A binder for this site on a Pseudonocardiaceae integrase has to cover a chemically mixed surface. Helical leucines and a loop phenylalanine lie among glutamines, a glutamate and several basic side chains, so any gain from burying nonpolar groups must be weighed against the cost of stripping water from their neighbours.

Target sequence: MTQPQRDRLAEQQAQLLRALLADGPPPPGFDPRRLDVEATALRSKRRRVVAMIQPDVCTDLEDRFVPLFAEYARAHPRTVGSRAREDAAGFVEWLRENGHLPRVKWWRRRATKSR

The starting design is an 84-residue minibinder: SELELLEYLLDFIEKGIPLFYDEYDDDIDDTLIIFLKFAELFLEEFSKSDKAKEYIERLKKAVNNKEAFEKAIKEIKEEIEKES

Backbone model:
Amino acid sequence: MTQPQRDRLAEQQAQLLRALLADGPPPPGFDPRRLDVEATALRSKRRRVVAMIQPDVCTDLEDRFVPLFAEYARAHPRTVGSRAREDAAGFVEWLRENGHLPRVKWWRRRATKSR
Amino acid sequence: SELELLEYLLDFIEKGIPLFYDEYDDDIDDTLIIFLKFAELFLEEFSKSDKAKEYIERLKKAVNNKEAFEKAIKEIKEEIEKES
């Protein structure tokens, strides 16, 4: 492969990944409706995996879990090689930074008092 | 050259597998079909190889089973290395 061919391949692969993982436009030659169906399925799978790894967070958020996870996922697209446990930890951290979960510090005060 | 392109595309597909599986999800064919279609379109633009198309068709037949798909990728990579 020539260097221009490698550069074009890398660009189109990145465009496909953005279309599937980060709401990017579809690369040339792909049906946008089919990519949207698959991107939607991938988002649903990502959410289900995070709920499996962090079930207490899902329970605490109740009806807010789905929309908050959608907001988090949109701002933090998965990348090739990322791991699901790191993603789940990132979601929890994002929730705390945005005021959707209590800070760990007040949890520590309650734990020491009640024992 | 064309086999080098195919090998590069296979590496991309293989690295994507963990993104699209949960631990026991054997139904990955929708995701892999999109990636294989990307590889086909890319090869048609840069390669025009009947050999590369045959490899892609083997992968399509295995998309319904993760272990069979990973085995097919490994076998194709070995065949490519033998020819290079």

All structures and all effects of mutation are inferred by computation rather than measured. Each trial mutates the working design, the best binder found up to that point.

## Trial 1

Lys37 to His with Glu45 to Asn is predicted to impair binding. In the starting design these helix 2 residues rest against target Phe30 and form a salt bridge with target Arg8, respectively. Neutral Asn cannot supply that charge pairing, but the variant has no reliable bound model, and neither mutation can be blamed alone.

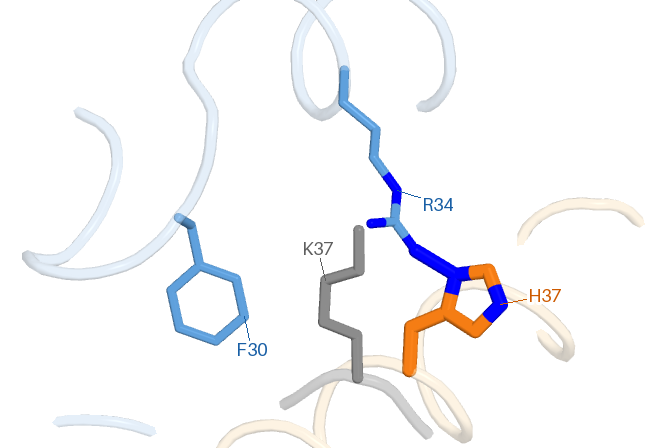
Lys37 to His near target Phe30 and Arg34, with the old side chain gray, the new one orange and target residues blue. The close-ups each come from a single predicted structure, whose polar contacts are dashed; the description keeps to bonds found in a majority of the models.

## Trial 2

With Leu19 to Ile and Ile34 to Met, one would expect weaker binding than in the working design. Leu19, on helix 1, lies against the target loop at Arg78, Thr79 and Val80, while Ile34, on helix 2, meets target Leu20, Phe30, Leu35 and Glu38. Both replacements remain hydrophobic, suggesting a problem of shape, although their placement is uncertain.

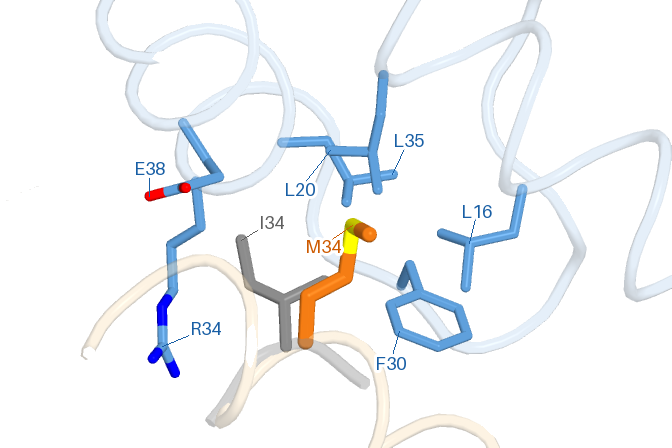
Ile34 to Met, overlaid on the earlier pose, near target Leu20, Phe30, Leu35 and Glu38.

## Trial 3

Following Lys15 to Glu, Ile34 to Met, Phe38 to Leu and Leu41 to Ile, predicted affinity increases. Met34 keeps its predecessor's partners. The smaller Leu38 releases target Leu9 but retains target Gln12, Gln13, Leu16 and Phe30, and Ile41 keeps target Gly29 while losing Phe30. Glu15 only grazes target Val80 and Gly81, though its charge may suit that arginine-bearing loop. The contacts single out no cause, and all four mutations are carried forward.

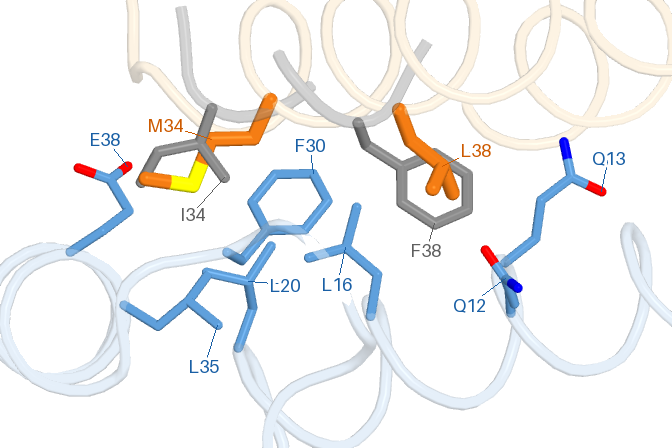
Ile34 to Met and Phe38 to Leu among target Gln12, Gln13, Leu16, Leu20 and Phe30.

## Trial 4

The variant with Pro18 to Ile, Tyr24 to Glu, Lys37 to Asn and Phe42 to Tyr comes out far behind in computed affinity. Beforehand, loop residue Tyr24 covers target Val49, Met52 and Ile53 and hydrogen-bonds to target Arg85, while Phe42 meets target Arg8, Leu9 and Gln12. Added polarity may be costly at either patch, but no dependable structure shows this.

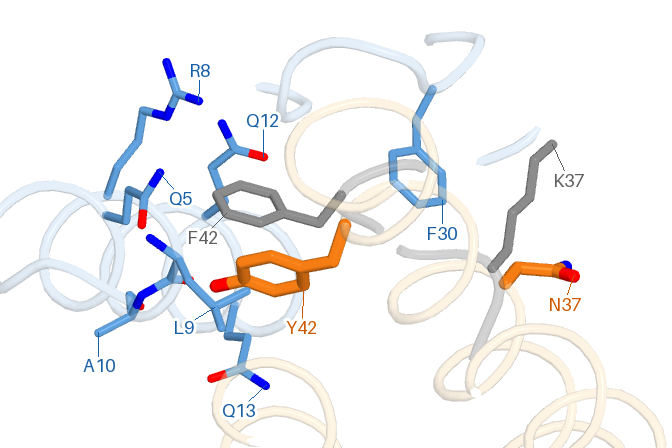
Phe42 to Tyr and Lys37 to Asn, overlaid on the earlier pose, near target Arg8, Leu9, Gln12 and Phe30.

## Trial 5

Leu19 to Gln, Asp30 to Glu, Leu38 to Met and Glu45 to Gln give a variant modelled as a poorer binder. Its bound arrangement is unresolved. Chemically, it makes the contact with target Arg78 polar, retains an acid that lay near target Glu38, adds flexibility beside target Leu16 and removes the charge facing target Arg8. Any of these could contribute.

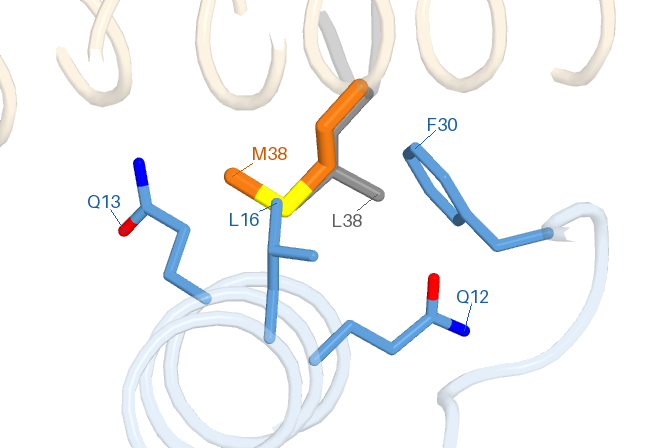
Leu38 to Met, overlaid on the earlier pose, near target Gln12, Gln13, Leu16 and Phe30.

## Trial 6

Leu19 to Ile alone is predicted to weaken binding. Leu19 leans on target Arg78, whereas the variant cannot be placed with confidence. Moving the side-chain branch closer to the backbone may spoil the fit, and could account for the loss in trial 2.

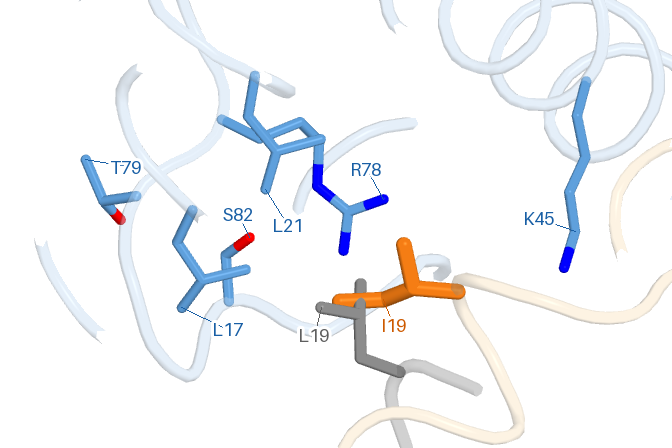
Leu19 to Ile near target Leu17, Leu21, Arg78 and Thr79.

## Trial 7

One would expect the Leu9 to Ile variant to bind more tightly than the working design. Both side chains touch the target's own Leu9 from helix 1, so that contact does not explain the gain. Around target Glu38, binder Asp29 loses a like-charge approach, Asp30 gains packing and Thr31 loses a backbone hydrogen bond. Ile9 is kept.

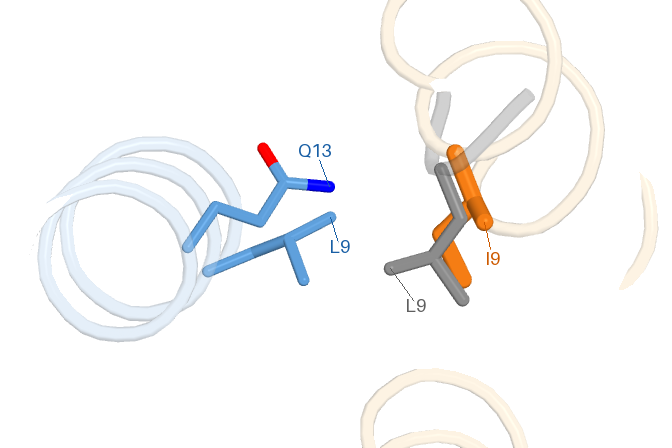
Binder Leu9 to Ile beside target Leu9 and Gln13.

## Trial 8

After Glu45 to Gln, computed affinity decreases sharply. Glu45 forms a salt bridge with target Arg8, and the variant yields no trustworthy complex. Because Gln has nearly the same size and can still hydrogen-bond, the missing negative charge is the likely cause.

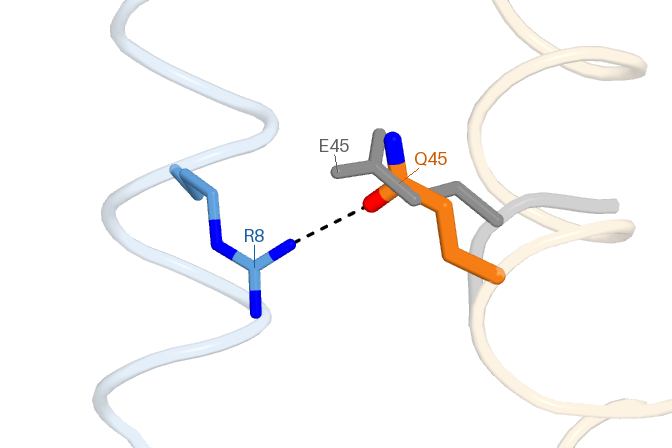
Glu45 to Gln beside target Arg8.

## Trial 9

Glu15 to Asp with Phe35 to Lys falls far behind the working design in predicted affinity. The shorter Asp15 loses the packing with target Val80 and the backbone hydrogen bond to target Gly81. On helix 2, Phe35 covers target Gln13, Leu16 and Leu17, whereas Lys35 offers only a hydrogen bond to that glutamine, probably a poor exchange for nonpolar burial. The two effects cannot be separated.

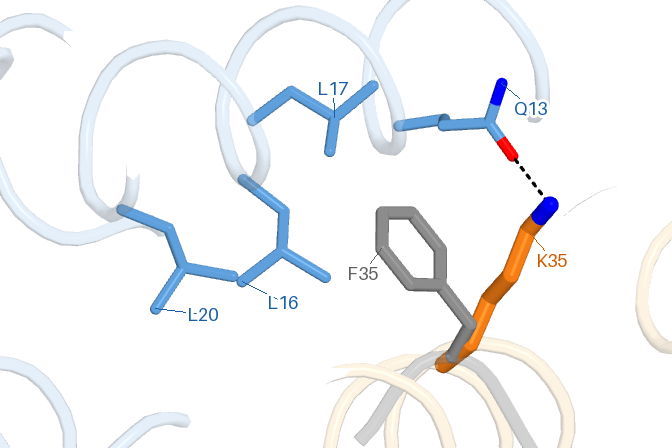
Phe35 to Lys near target Gln13, Leu16, Leu17 and Leu20.

## Trial 10

Leu5 to Ile with Tyr8 to Ala is modelled as an improved binder. Packing by helix 1 diminishes locally: Leu5 meets target Met1 and Tyr8 meets target Met1, Arg6 and Leu9, but their replacements only brush the surface. Elsewhere, binder Phe12 gains target Leu17, and binder Thr31 gains hydrogen bonds to target Glu38. Less bulk at this edge may let the rest settle better. Both mutations join the working design.

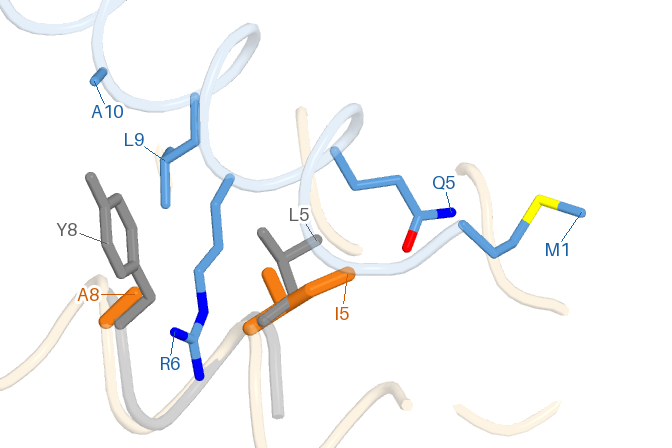
Tyr8 to Ala and Leu5 to Ile near target Met1, Gln5, Arg6 and Leu9.

## Trial 11

Ala8 to Gln with Phe46 to His is predicted to impair binding. Gln8 reaches target Arg6 and Leu9, hydrogen-bonding to the arginine's backbone. His46, in the loop after helix 2, keeps target Gln5 and adds a hydrogen bond to target Arg8, but that arginine's salt bridge with binder Glu45 disappears. The new bonds may not repay this loss.

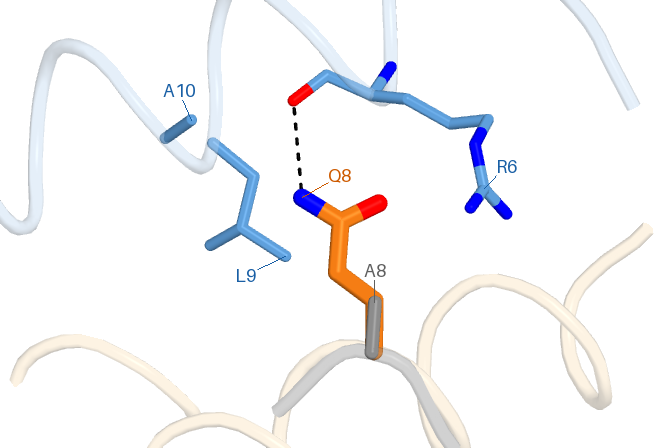
Ala8 to Gln near target Arg6, Leu9 and Ala10.

## Trial 12

With Pro18 to Glu and Tyr24 to Phe, much weaker binding is expected. Glu18 largely gives up proline's contact with target Arg83. Phe24, lacking the hydroxyl, holds target Met52 but loses target Val49 and Ile53. Binder Phe12, Met34 and Phe35 also shed contacts, suggesting a wider disturbance from either mutation or both.

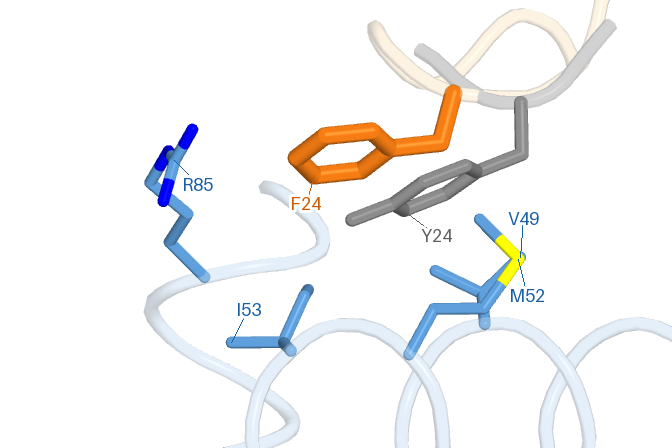
Tyr24 to Phe near target Val49, Met52, Ile53 and Arg85.

## Trial 13

Following Ser1 to Glu, Glu23 to Asp, Phe35 to Leu and Glu45 to Ala, predicted affinity drops steeply. Ser1 has no stable partner, but Glu23 pairs with target Arg85, Phe35 covers target Leu16 and Leu17, and Glu45 pairs with target Arg8. No credible complex emerges. Given trial 8, losing the charge at position 45 could suffice, so the other mutations cannot be judged.

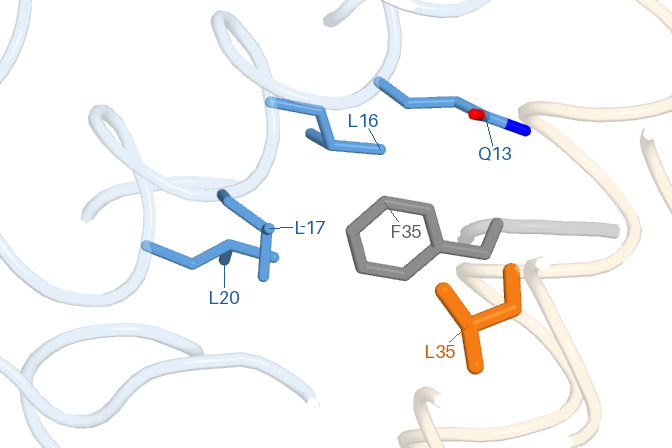
Phe35 to Leu, overlaid on the earlier pose, near target Gln13, Leu16, Leu17 and Leu20.

## Trial 14

Leu19 to Ile, made alone in the current working design, comes out far behind in computed affinity. Ile19 keeps target Val80 but trades target Arg78 for Leu21 and Thr79. Meanwhile binder Phe12, Met34 and Phe35 lose target Val80, Leu20 and Gln13, respectively. The altered branching seems to be accommodated at the expense of packing elsewhere.

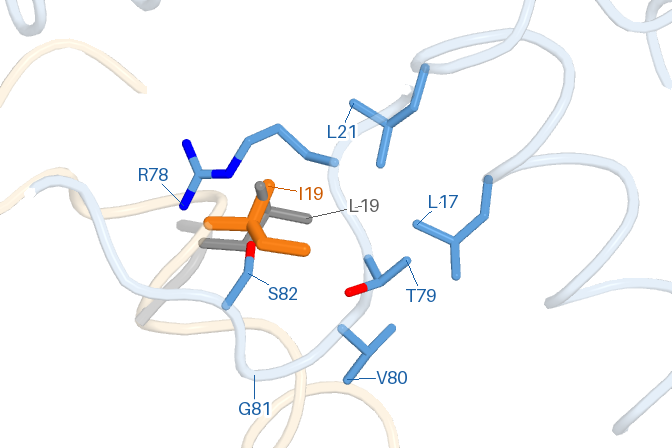
Leu19 to Ile near target Leu21, Arg78, Thr79 and Val80.

## Trial 15

Glu4 to Asp, Pro18 to Ala, Tyr24 to Glu and Glu45 to Arg give a binder predicted to be roughly equivalent to the working design. The binder shifts on the target, and Ala18 only skims target Arg83. Arg45 exchanges the salt bridge with target Arg8 for hydrogen bonds to target Gln12 and the backbone of target Pro28. Glu24 leaves the hydrophobic patch to pair with target Arg85, and Asp4 pairs with target Arg6. These new salt bridges may offset the losses, but the mutations are not retained.

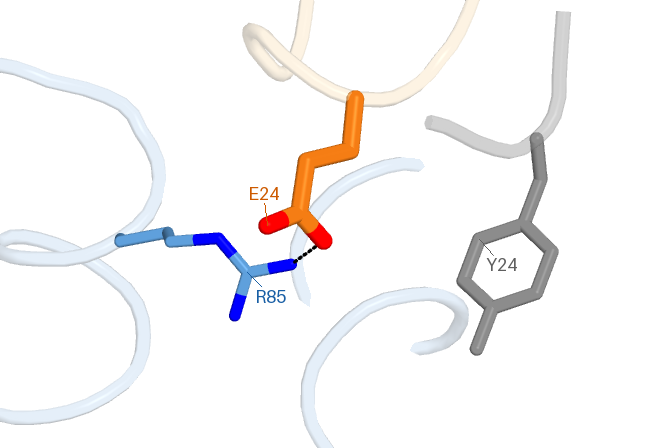
Tyr24 to Glu beside target Arg85, with the old binder overlaid on the new pose.

## Trial 16

Glu45 to Gln with Phe46 to His is predicted to impair binding severely. Gln45 loses the salt bridge with target Arg8 and scarcely reaches target Gln12. His46 keeps target Gln5 and again hydrogen-bonds to the arginine, apparently an inadequate substitute for the charge pair.

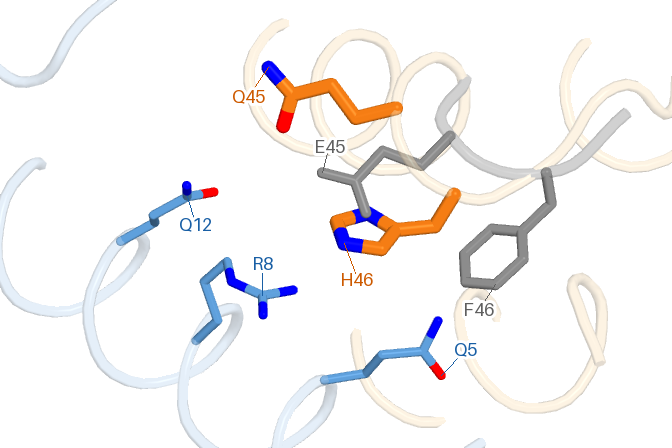
Phe46 to His and Glu45 to Gln near target Gln5, Arg8 and Gln12.

## Trial 17

With Ile9 to Pro, Phe12 to Tyr, Glu15 to Arg and Phe35 to Arg, one would expect far weaker binding. The binder moves: Pro9 meets target Gln13 instead of Leu9, Tyr12 retains only target Leu17, Arg15 has no lasting partner, and Arg35 abandons target Gln13, Leu16 and Leu17. Proline may distort helix 1, and arginines are plausibly ill suited to a hydrophobic surface with basic borders.

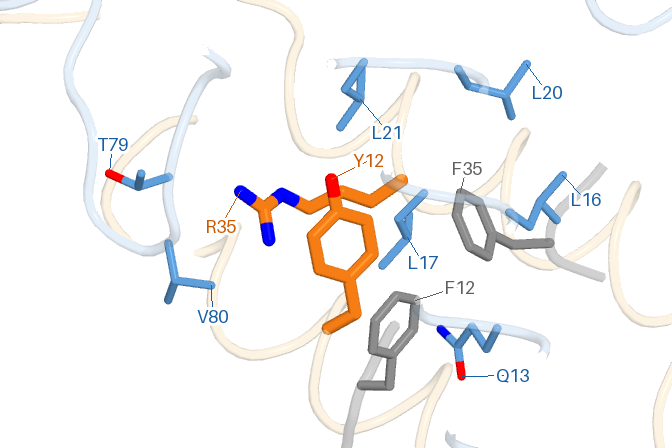
Phe12 to Tyr and Phe35 to Arg near target Gln13, Leu16, Leu17 and Val80.

## Trial 18

After Leu19 to Ile and Thr31 to Asp, modelled affinity decreases greatly. Leu19 contacts target Arg78 and Val80, and Thr31 hydrogen-bonds to target Glu38, which Asp might repel. However, the variant's placement is unreliable and Ile19 is unfavorable by itself, so the effect of Asp31 remains unknown.

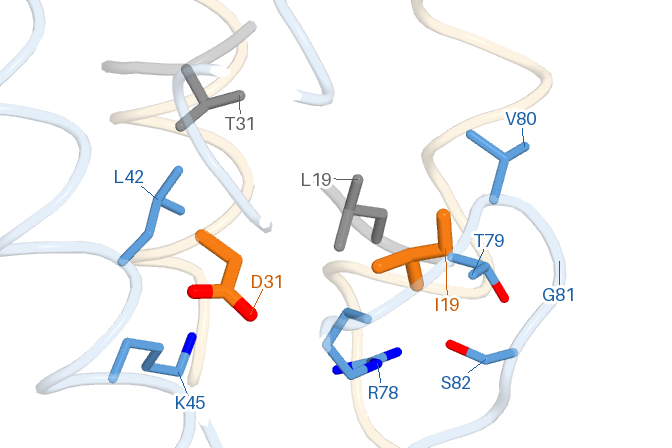
Leu19 to Ile and Thr31 to Asp near target Leu42, Lys45, Arg78 and Val80.

## The resulting design

The best design is that of trial 10, predicted to bind far better than the start and with a confidently modelled interface. It carries Leu5 to Ile, Tyr8 to Ala, Leu9 to Ile, Lys15 to Glu, Ile34 to Met, Phe38 to Leu and Leu41 to Ile.

Final sequence: SELEILEAILDFIEEGIPLFYDEYDDDIDDTLIMFLKLAEIFLEEFSKSDKAKEYIERLKKAVNNKEAFEKAIKEIKEEIEKES

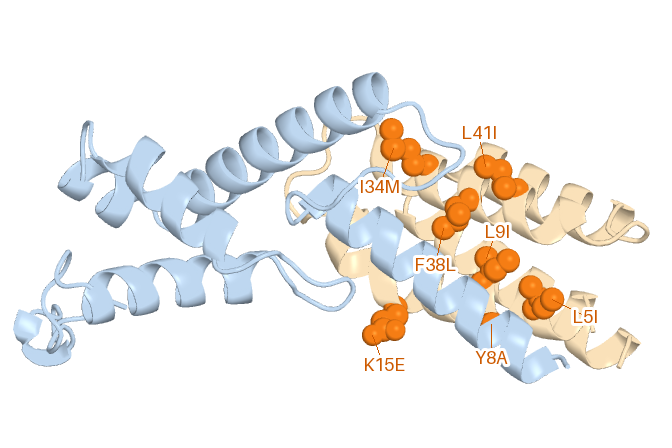
The final complex, with the target pale blue, the binder pale orange and side chains that differ from the start as orange spheres.

The predictions favor a hydrophobic binder face, made of Ile9, Phe12, Met34, Phe35, Leu38, Ile41 and Phe42, over target Leu9, Leu16, Leu17, Leu20 and Phe30. Single mutations give the clearest preferences: Ile over Leu at binder position 9, Leu over Ile at 19 against target Arg78 and Val80, and negatively charged Glu over Gln at 45 opposite target Arg8.

Grouped mutations more tentatively favor a small residue at binder position 8, Glu15 and Pro18 along the target loop, Tyr24 on target Val49, Met52 and Ile53, and Thr31 as a hydrogen-bond donor to target Glu38. The predictions discourage basic side chains at position 35, Ile at position 19, and giving up the Glu45 salt bridge, a loss tolerated only when the binder shifts and forms other charge pairs.